Side-chain swaps in a nanobody modelled against a DUF1684 protein

The target was a DUF1684 domain-containing protein from Bacteroidota, and the sequence used may represent a single domain of it. The binder was a nanobody of 118 residues, numbered sequentially along its chain rather than by an antibody scheme.

Target sequence: MLLFLFVLGVLSGSAQKIDARGYMDSIKAFRADYIQTHELLTSAEQKALLRFYPLDPKYRVVAHFEKFTDSPWFPMATSGKTPQIQRKYGRLTFSMHDTVVHLTIYQSQALMQKAATHDYLFIPFTDATSGIDSYGGGRYIDCAVNDIRSGIMVLDFNKAYNPYCAYATGYNCPIPPRENDLSVAIQAGEKNYGKLH

Starting nanobody: QVQLQESGGGLVQAGGSLRLSCAASAAISIRSTMGWYRQAPGKERAAAAAAGADGSTWAADSVKGRFTISRDNAKNTVYLQMNSLKPEDTAVYYCAADKRSPDPFDYWGQGTQVTVSS

The two are predicted to dock like this:
Amino acid sequence: MLLFLFVLGVLSGSAQKIDARGYMDSIKAFRADYIQTHELLTSAEQKALLRFYPLDPKYRVVAHFEKFTDSPWFPMATSGKTPQIQRKYGRLTFSMHDTVVHLTIYQSQALMQKAATHDYLFIPFTDATSGIDSYGGGRYIDCAVNDIRSGIMVLDFNKAYNPYCAYATGYNCPIPPRENDLSVAIQAGEKNYGKLH
Amino acid sequence: QVQLQESGGGLVQAGGSLRLSCAASAAISIRSTMGWYRQAPGKERAAAAAAGADGSTWAADSVKGRFTISRDNAKNTVYLQMNSLKPEDTAVYYCAADKRSPDPFDYWGQGTQVTVSS
Repeated sequence: MLLFLFVLGVLSGSAQKIDARGYMDSIKAFRADYIQTHELLTSAEQKALLRFYPLDPKYRVVAHFEKFTDSPWFPMATSGKTPQIQRKYGRLTFSMHDTVVHLTIYQSQALMQKAATHDYLFIPFTDATSGIDSYGGGRYIDCAVNDIRSGIMVLDFNKAYNPYCAYATGYNCPIPPRENDLSVAIQAGEKNYGKLH
Repeated sequence: QVQLQESGGGLVQAGGSLRLSCAASAAISIRSTMGWYRQAPGKERAAAAAAGADGSTWAADSVKGRFTISRDNAKNTVYLQMNSLKPEDTAVYYCAADKRSPDPFDYWGQGTQVTVSS
């Protein structure tokens, strides 16, 4: 993981040493942006109840990516009445806590058809913290086609966030498929909203 | 609530240039794409150009090489430099912020008219 940062950080146009330090600044800024611009939790009082694991570089992993061919579009179940049309885009394989685990990356049909979001990819998941320290309905990571380079993707669980359904009813939040139920604890990213919530 | 305000539209001769600006009333998420859509008379609204917070850009084939988008995250503003304008570029140009999530929120401006005379 850290070696990937030192070697590949320059690929975004920066010196490798600056890019490694730039990563820590970038992930802090990502979290600050998430809190500041939250669409549902707009007041300072609501934002103060957002909870996160400490930023932890061990949960930024290098994953092997295998693209699926000929994957059919299917109605992914949601918490509401309306499914979301998705397809399996590919599989990520990585090590977490000395365990080899897998996650499927999905592609949203609706977002793929929009020019501004055509490259969007979606990783819903549950893990051993779900329903304990983190939201029981699972968490999401957003990514893009260009995050996959030469069969490799950096998967950063520090960016994992709660579905809107963790805060309110009335949303059609994708339910993580069973294949994306990780056997390991992902102690990174967003936690349950509020102390008891 | 975020509001987007376009400026810089107007009437211009073919071959001329215009620079559109779009200012947001509050910070736009770095996870969102900001950009420009246009709607010509009798046509559906279509994306013209978009910019991510990371400096990535996209432009439609019909404007590639002529339009340049830039984004200033500190000012919550996106710019569209339009060069070598053609009469078919005549449209209402809308600024938008497209949220990249499975349940996105979109913000739209009211639009600014660009008219290119031959």

The site on the target combined an acidic stretch around D33, T37 and E39, a loop running from K114 to D119, and an aromatic surface formed by Y120, F122, Y140, Y161 and Y164. The nanobody approached it mainly through its CDR1 and CDR3 loops. Every structure and outcome described here came from computational prediction, and none was measured in an assay. Each variant was made from the best design so far and compared with it. All swaps refer to the nanobody.

The first variant combined A27→Y and I28→Q in CDR1 with S101→F in CDR3, and gave a large predicted loss. The original residues had only grazed the target, the CDR1 pair near its T37 and S101 near its Y120, D142 and Y161. With the swaps, the complex could not be modelled reliably. Added bulk may have been responsible, but no single swap could be blamed, and the starting design was kept.

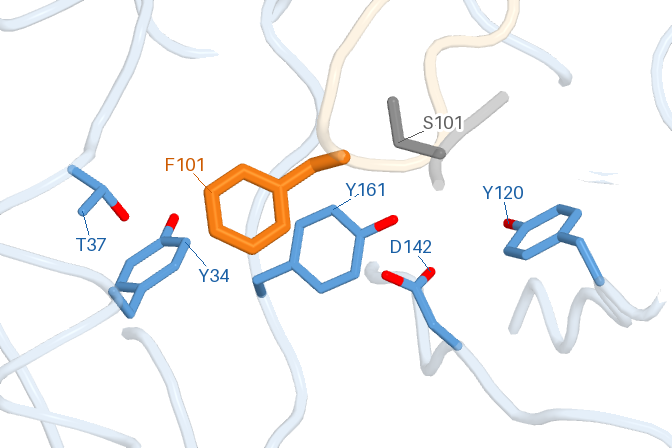
The S101→F swap near target Y120, D142 and Y161, with the old side chain in gray, the new one in orange and target residues in blue. Dashes in these pictures mark polar contacts in a single prediction; the description keeps to bonds found in a majority of the models.

Pairing P102→V with D103→E in CDR3 improved predicted binding. Valine kept proline's packing against target Y120, F122, Y140 and P174 and its backbone hydrogen bond to Q84, and added a backbone bond to Y120. Unlike proline, valine has an amide hydrogen to donate, which may explain the new bond. The longer E103 extended its packing from target Y164 to Y140 and P163, and hydrogen-bonded to the Y164 backbone. Both swaps were carried forward, their separate contributions unresolved.

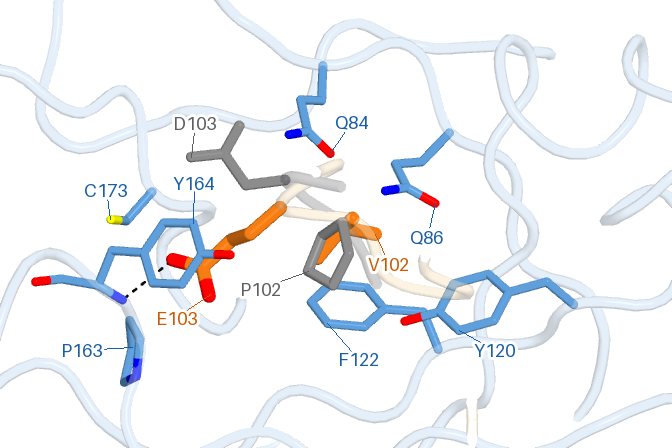
P102→V and D103→E among target Q84, Y120, F122, P163 and Y164.

The CDR1 swap I30→S was disfavored by the calculation. Serine kept the backbone hydrogen bond to target D33 but replaced isoleucine's packing on that residue with a side-chain hydrogen bond. In this setting the polar contact apparently did not repay the lost packing, and I30 stayed.

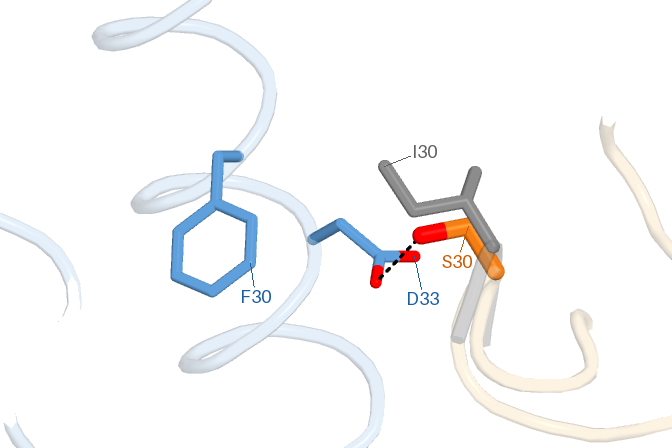
I30→S beside target F30 and D33.

With S101→T, predicted binding was essentially unchanged. In the best design so far, S101 hydrogen-bonded to target Y161, whereas threonine rested against D142 instead. The position thus seemed to have room for an extra methyl group and little dependence on that bond. Serine was retained.

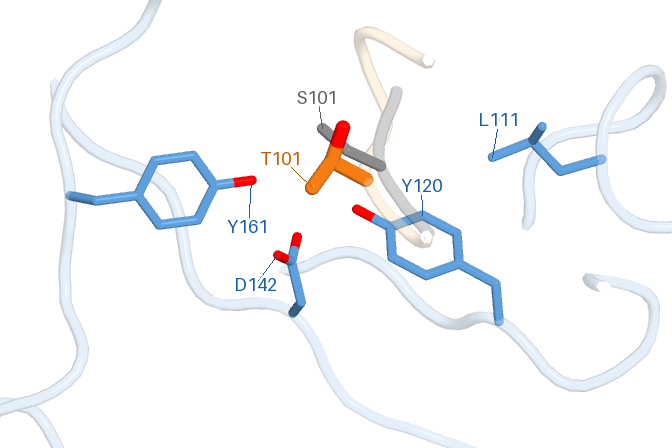
S101→T among target L111, Y120, D142 and Y161.

On its own, S101→F underperformed severely in silico. The serine's bond to target Y161 gave way to a complex with no dependable arrangement. Since threonine had lost the same bond harmlessly, the likelier cause was a phenyl ring too large for the space. The swap was rejected, and it could by itself have accounted for the first variant's result.

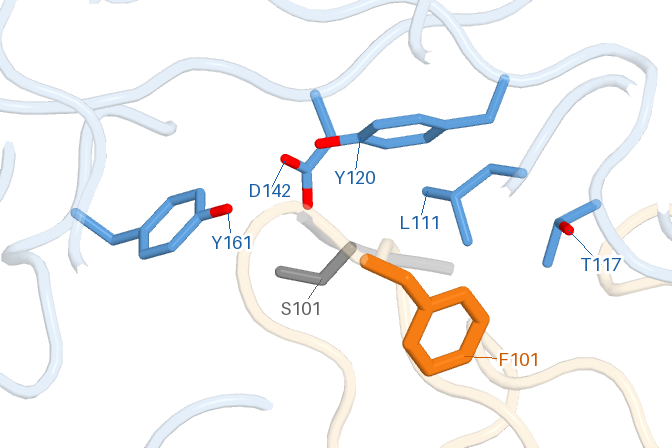
S101→F with target L111, T117, Y120, D142 and Y161.

Introducing S32→Y in CDR1 produced a large predicted gain. Serine had made no stable contact, while tyrosine both packed against target E39 and hydrogen-bonded to it. A ring tipped with a hydroxyl suits a glutamate, since it can cover the carbon chain and donate a bond to the carboxylate. This variant became the best design so far.

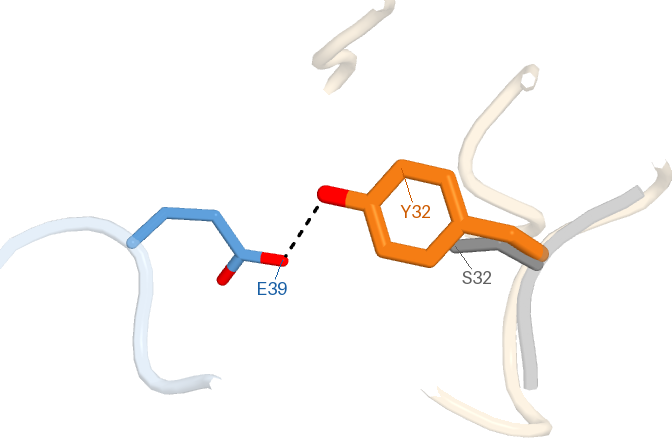
S32→Y next to target E39.

The CDR3 swap K99→R reduced predicted binding. Lysine had packed against target E39, formed a salt bridge with it and hydrogen-bonded to Y164. Arginine preserved all of this and added packing on Y164, so the contacts did not explain the loss. Lysine remained.

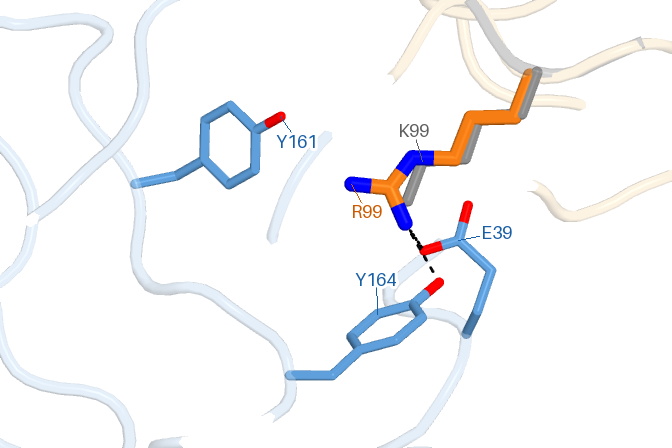
K99→R with target E39, Y161 and Y164.

A variant carrying Y32→D, V102→P and E103→D was strongly disfavored by the calculation. D32 set a negative charge close to target E39, where tyrosine had made a hydrogen bond. P102 lost the backbone bond and packing with target Y120, and D103 kept only its packing on Y164. Charge repulsion and a looser CDR3 were both plausible causes, but could not be separated. None of the swaps was kept.

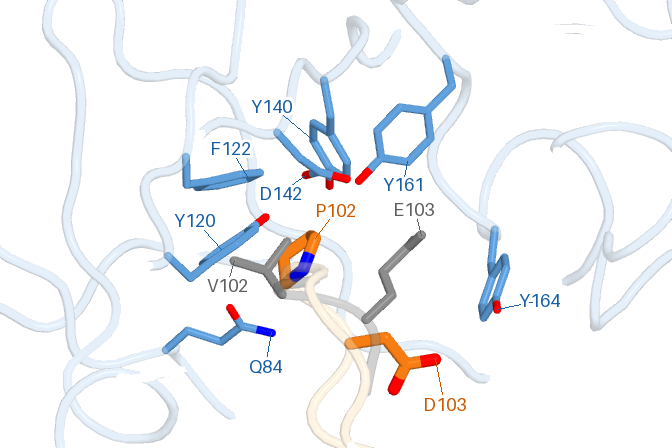
V102→P and E103→D near target Q84, Y120, F122, Y140 and Y164.

Placing glutamine at three positions, S29→Q, Y32→Q and R100→Q, led to a large predicted loss. S29 had hydrogen-bonded to target D33, Y32 had engaged E39, and R100 had made a salt bridge with D119 and a hydrogen bond to the A116 backbone. A neutral amide cannot replace a salt bridge, but no trustworthy model emerged to show which change mattered. The variant was discarded.

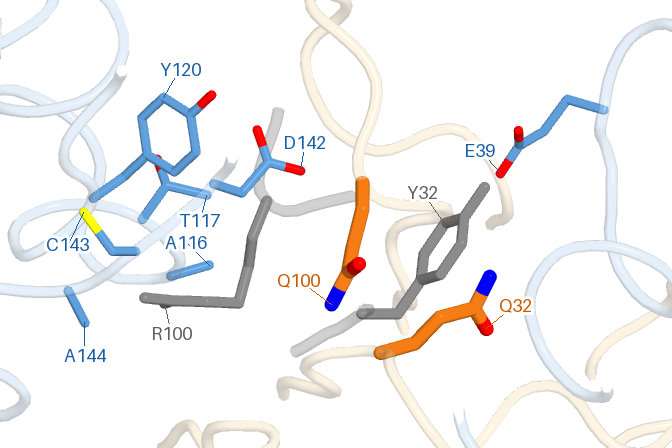
R100→Q and Y32→Q laid onto the earlier design's pose, near target E39, A116, T117 and Y120.

Together, T33→Y in CDR1 and W58→Y in CDR2 underperformed in silico. The nanobody's T33 had hydrogen-bonded to the backbone of target A116, whereas tyrosine only packed against A116 and T117, and the nanobody's D98 also lost contact with A116. Y58 lay against target A115 as tryptophan had. The contacts pointed toward position 33, where a short hydroxyl side chain may reach the backbone more easily, although that swap was not isolated. Both were dropped.

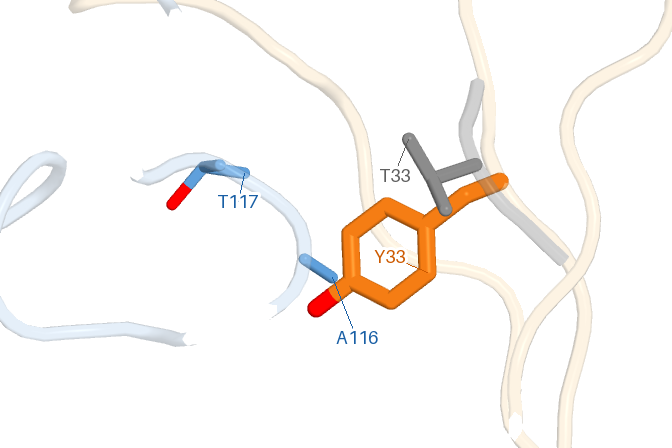
T33→Y beside target A116 and T117.

The combination of S29→G, I30→S and D98→E was favored by the calculation. Glycine gave up a hydrogen bond to target D33 and most of the contact with T37, while S30 bonded to D33 through both backbone and side chain. In CDR3, E98 formed a salt bridge with target K114 that the shorter aspartate had lacked in the preceding design. The nanobody's R31 also gained a bond to the target T37 backbone. Because I30→S alone had been a predicted loss, the benefit presumably came from the other swaps or from the combination. All three were carried forward.

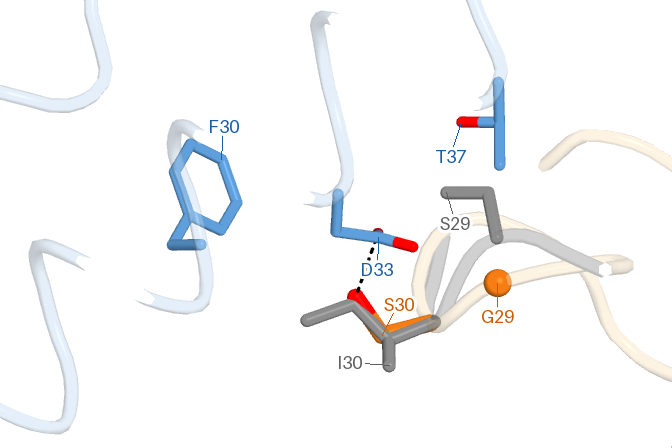
I30→S and S29→G with target F30, D33 and T37.

Next, S30→R left predicted binding about level. Arginine kept the backbone bond to target D33 and packed against it, but formed no salt bridge despite the opposite charges. The neighbouring R31 exchanged its bonds with target T37 and E39 for a salt bridge with D142. These changes may have balanced out, and S30 stayed.

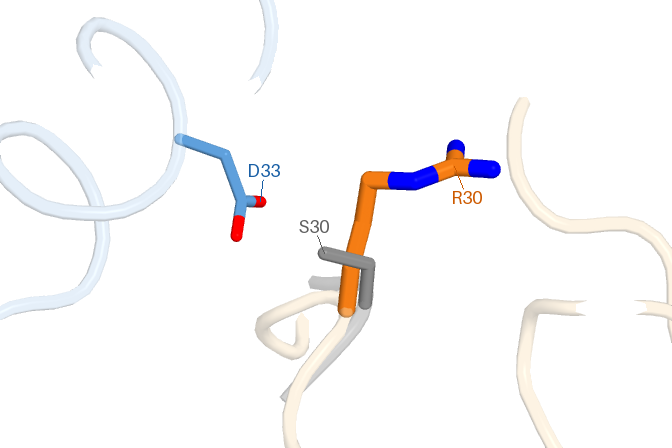
S30→R beside target D33.

Combining I28→E, G29→R and S101→Q sharply reduced predicted binding. I28 and G29 had only brushed the target near T37, and S101 had bonded to its Y161. The variant yielded no credible placement. Crowding at position 101 would agree with the phenylalanine result, though the new CDR1 charges could also have contributed. The swaps were not adopted.

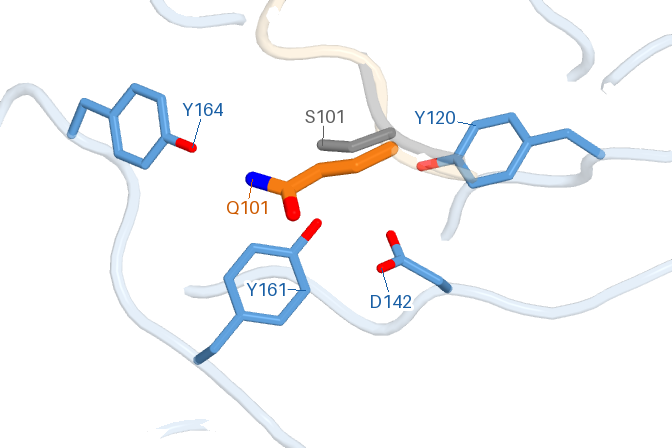
S101→Q among target Y120, D142, Y161 and Y164.

The calculation was indifferent to W58→F. Phenylalanine packed against target A115 as tryptophan had, suggesting that a single ring sufficed to cover this small side chain. The nanobody's R31 lost its bonds to target T37 without evident cost. Tryptophan was retained.

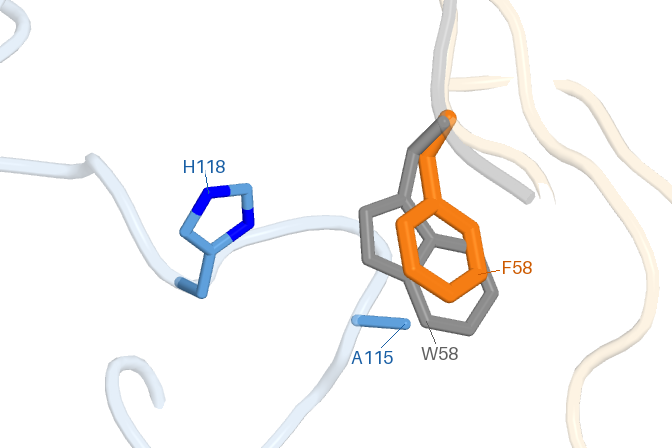
W58→F near target A115 and H118.

For E103→D alone, there was no appreciable predicted change. Aspartate lost the packing on target Y140 and P163, but still packed on Y164 and bonded to its backbone. The extra reach of glutamate therefore seemed dispensable here, which suggested that valine had supplied most of the earlier gain at positions 102 and 103. E103 remained.

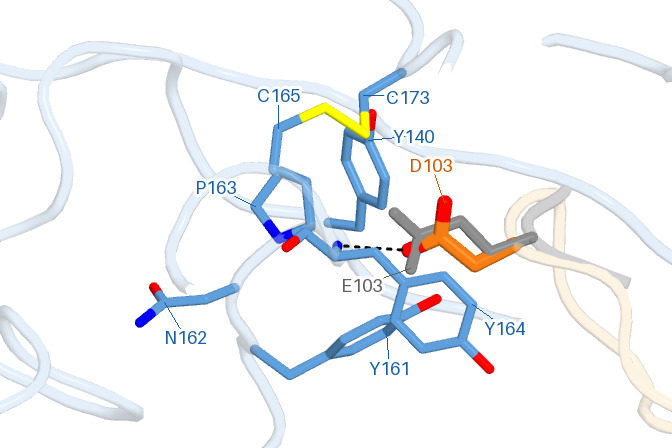
E103→D with target Y140, P163, Y164 and C165.

The swap Y32→L gave a predicted loss. Tyrosine's hydrogen bond and packing with target E39 disappeared, and leucine found no lasting contact of its own. A purely hydrocarbon side chain has little to offer a carboxylate, which probably explained the result. Tyrosine was kept.

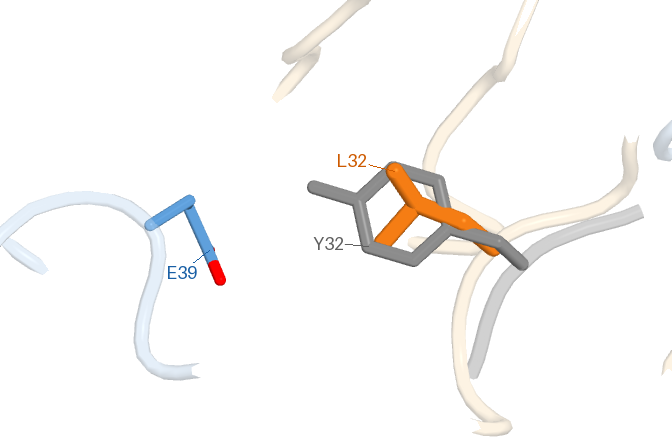
Y32→L next to target E39.

With Y32→I, predicted binding fell steeply. Isoleucine only skimmed target E39, and the nanobody's R31 lost its bonds to T37, as it had with leucine. In addition, R31 picked up target D142 and V102 lost its backbone bond to Y120. The branch close to isoleucine's backbone may have disturbed the fit of both loops, making it costlier than leucine. This swap was also rejected.

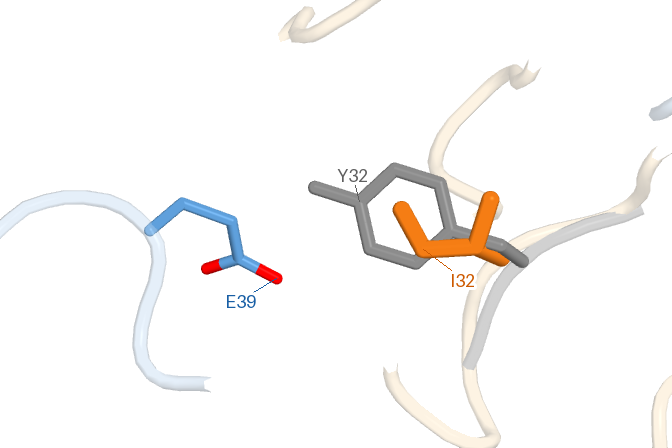
Y32→I next to target E39.

The best design overall carried S29→G, I30→S, S32→Y, D98→E, P102→V and D103→E. It greatly outperformed the starting nanobody in silico, and its interface was predicted with confidence.

Final nanobody: QVQLQESGGGLVQAGGSLRLSCAASAAIGSRYTMGWYRQAPGKERAAAAAAGADGSTWAADSVKGRFTISRDNAKNTVYLQMNSLKPEDTAVYYCAAEKRSVEPFDYWGQGTQVTVSS

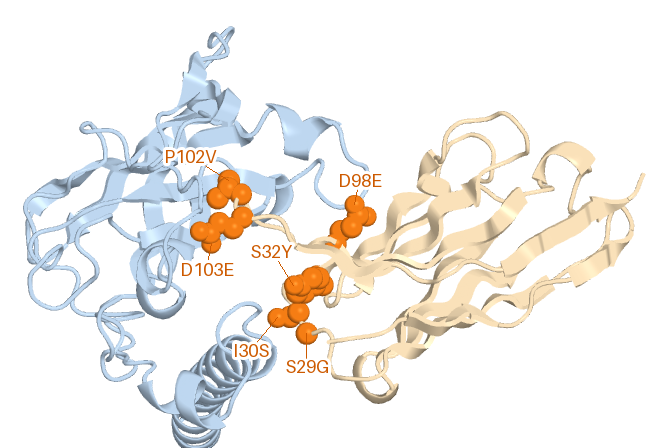
The whole final complex, with the target in pale blue, the nanobody in pale orange and the side chains that differ from the start as orange spheres.

Taken together, the predictions favored a binder that engaged target E39 with tyrosine at position 32 and lysine at 99, and met the aromatic surface with valine at 102, its backbone bonded to target Q84 and Y120. They favored a small residue at 101, either serine or threonine, and accepted either acid at 103 and either tryptophan or phenylalanine at 58. The best model also held the target's K114–D119 loop through T33, E98 and R100, although none of these was tested alone. The calculation disfavored aliphatic residues at 32, arginine at 99, phenylalanine at 101 and, as a lone swap, serine at 30. Evidence from combined swaps further argued against an acid facing target E39, proline at 102, bulk at 33 and loss of the positive charge at 100.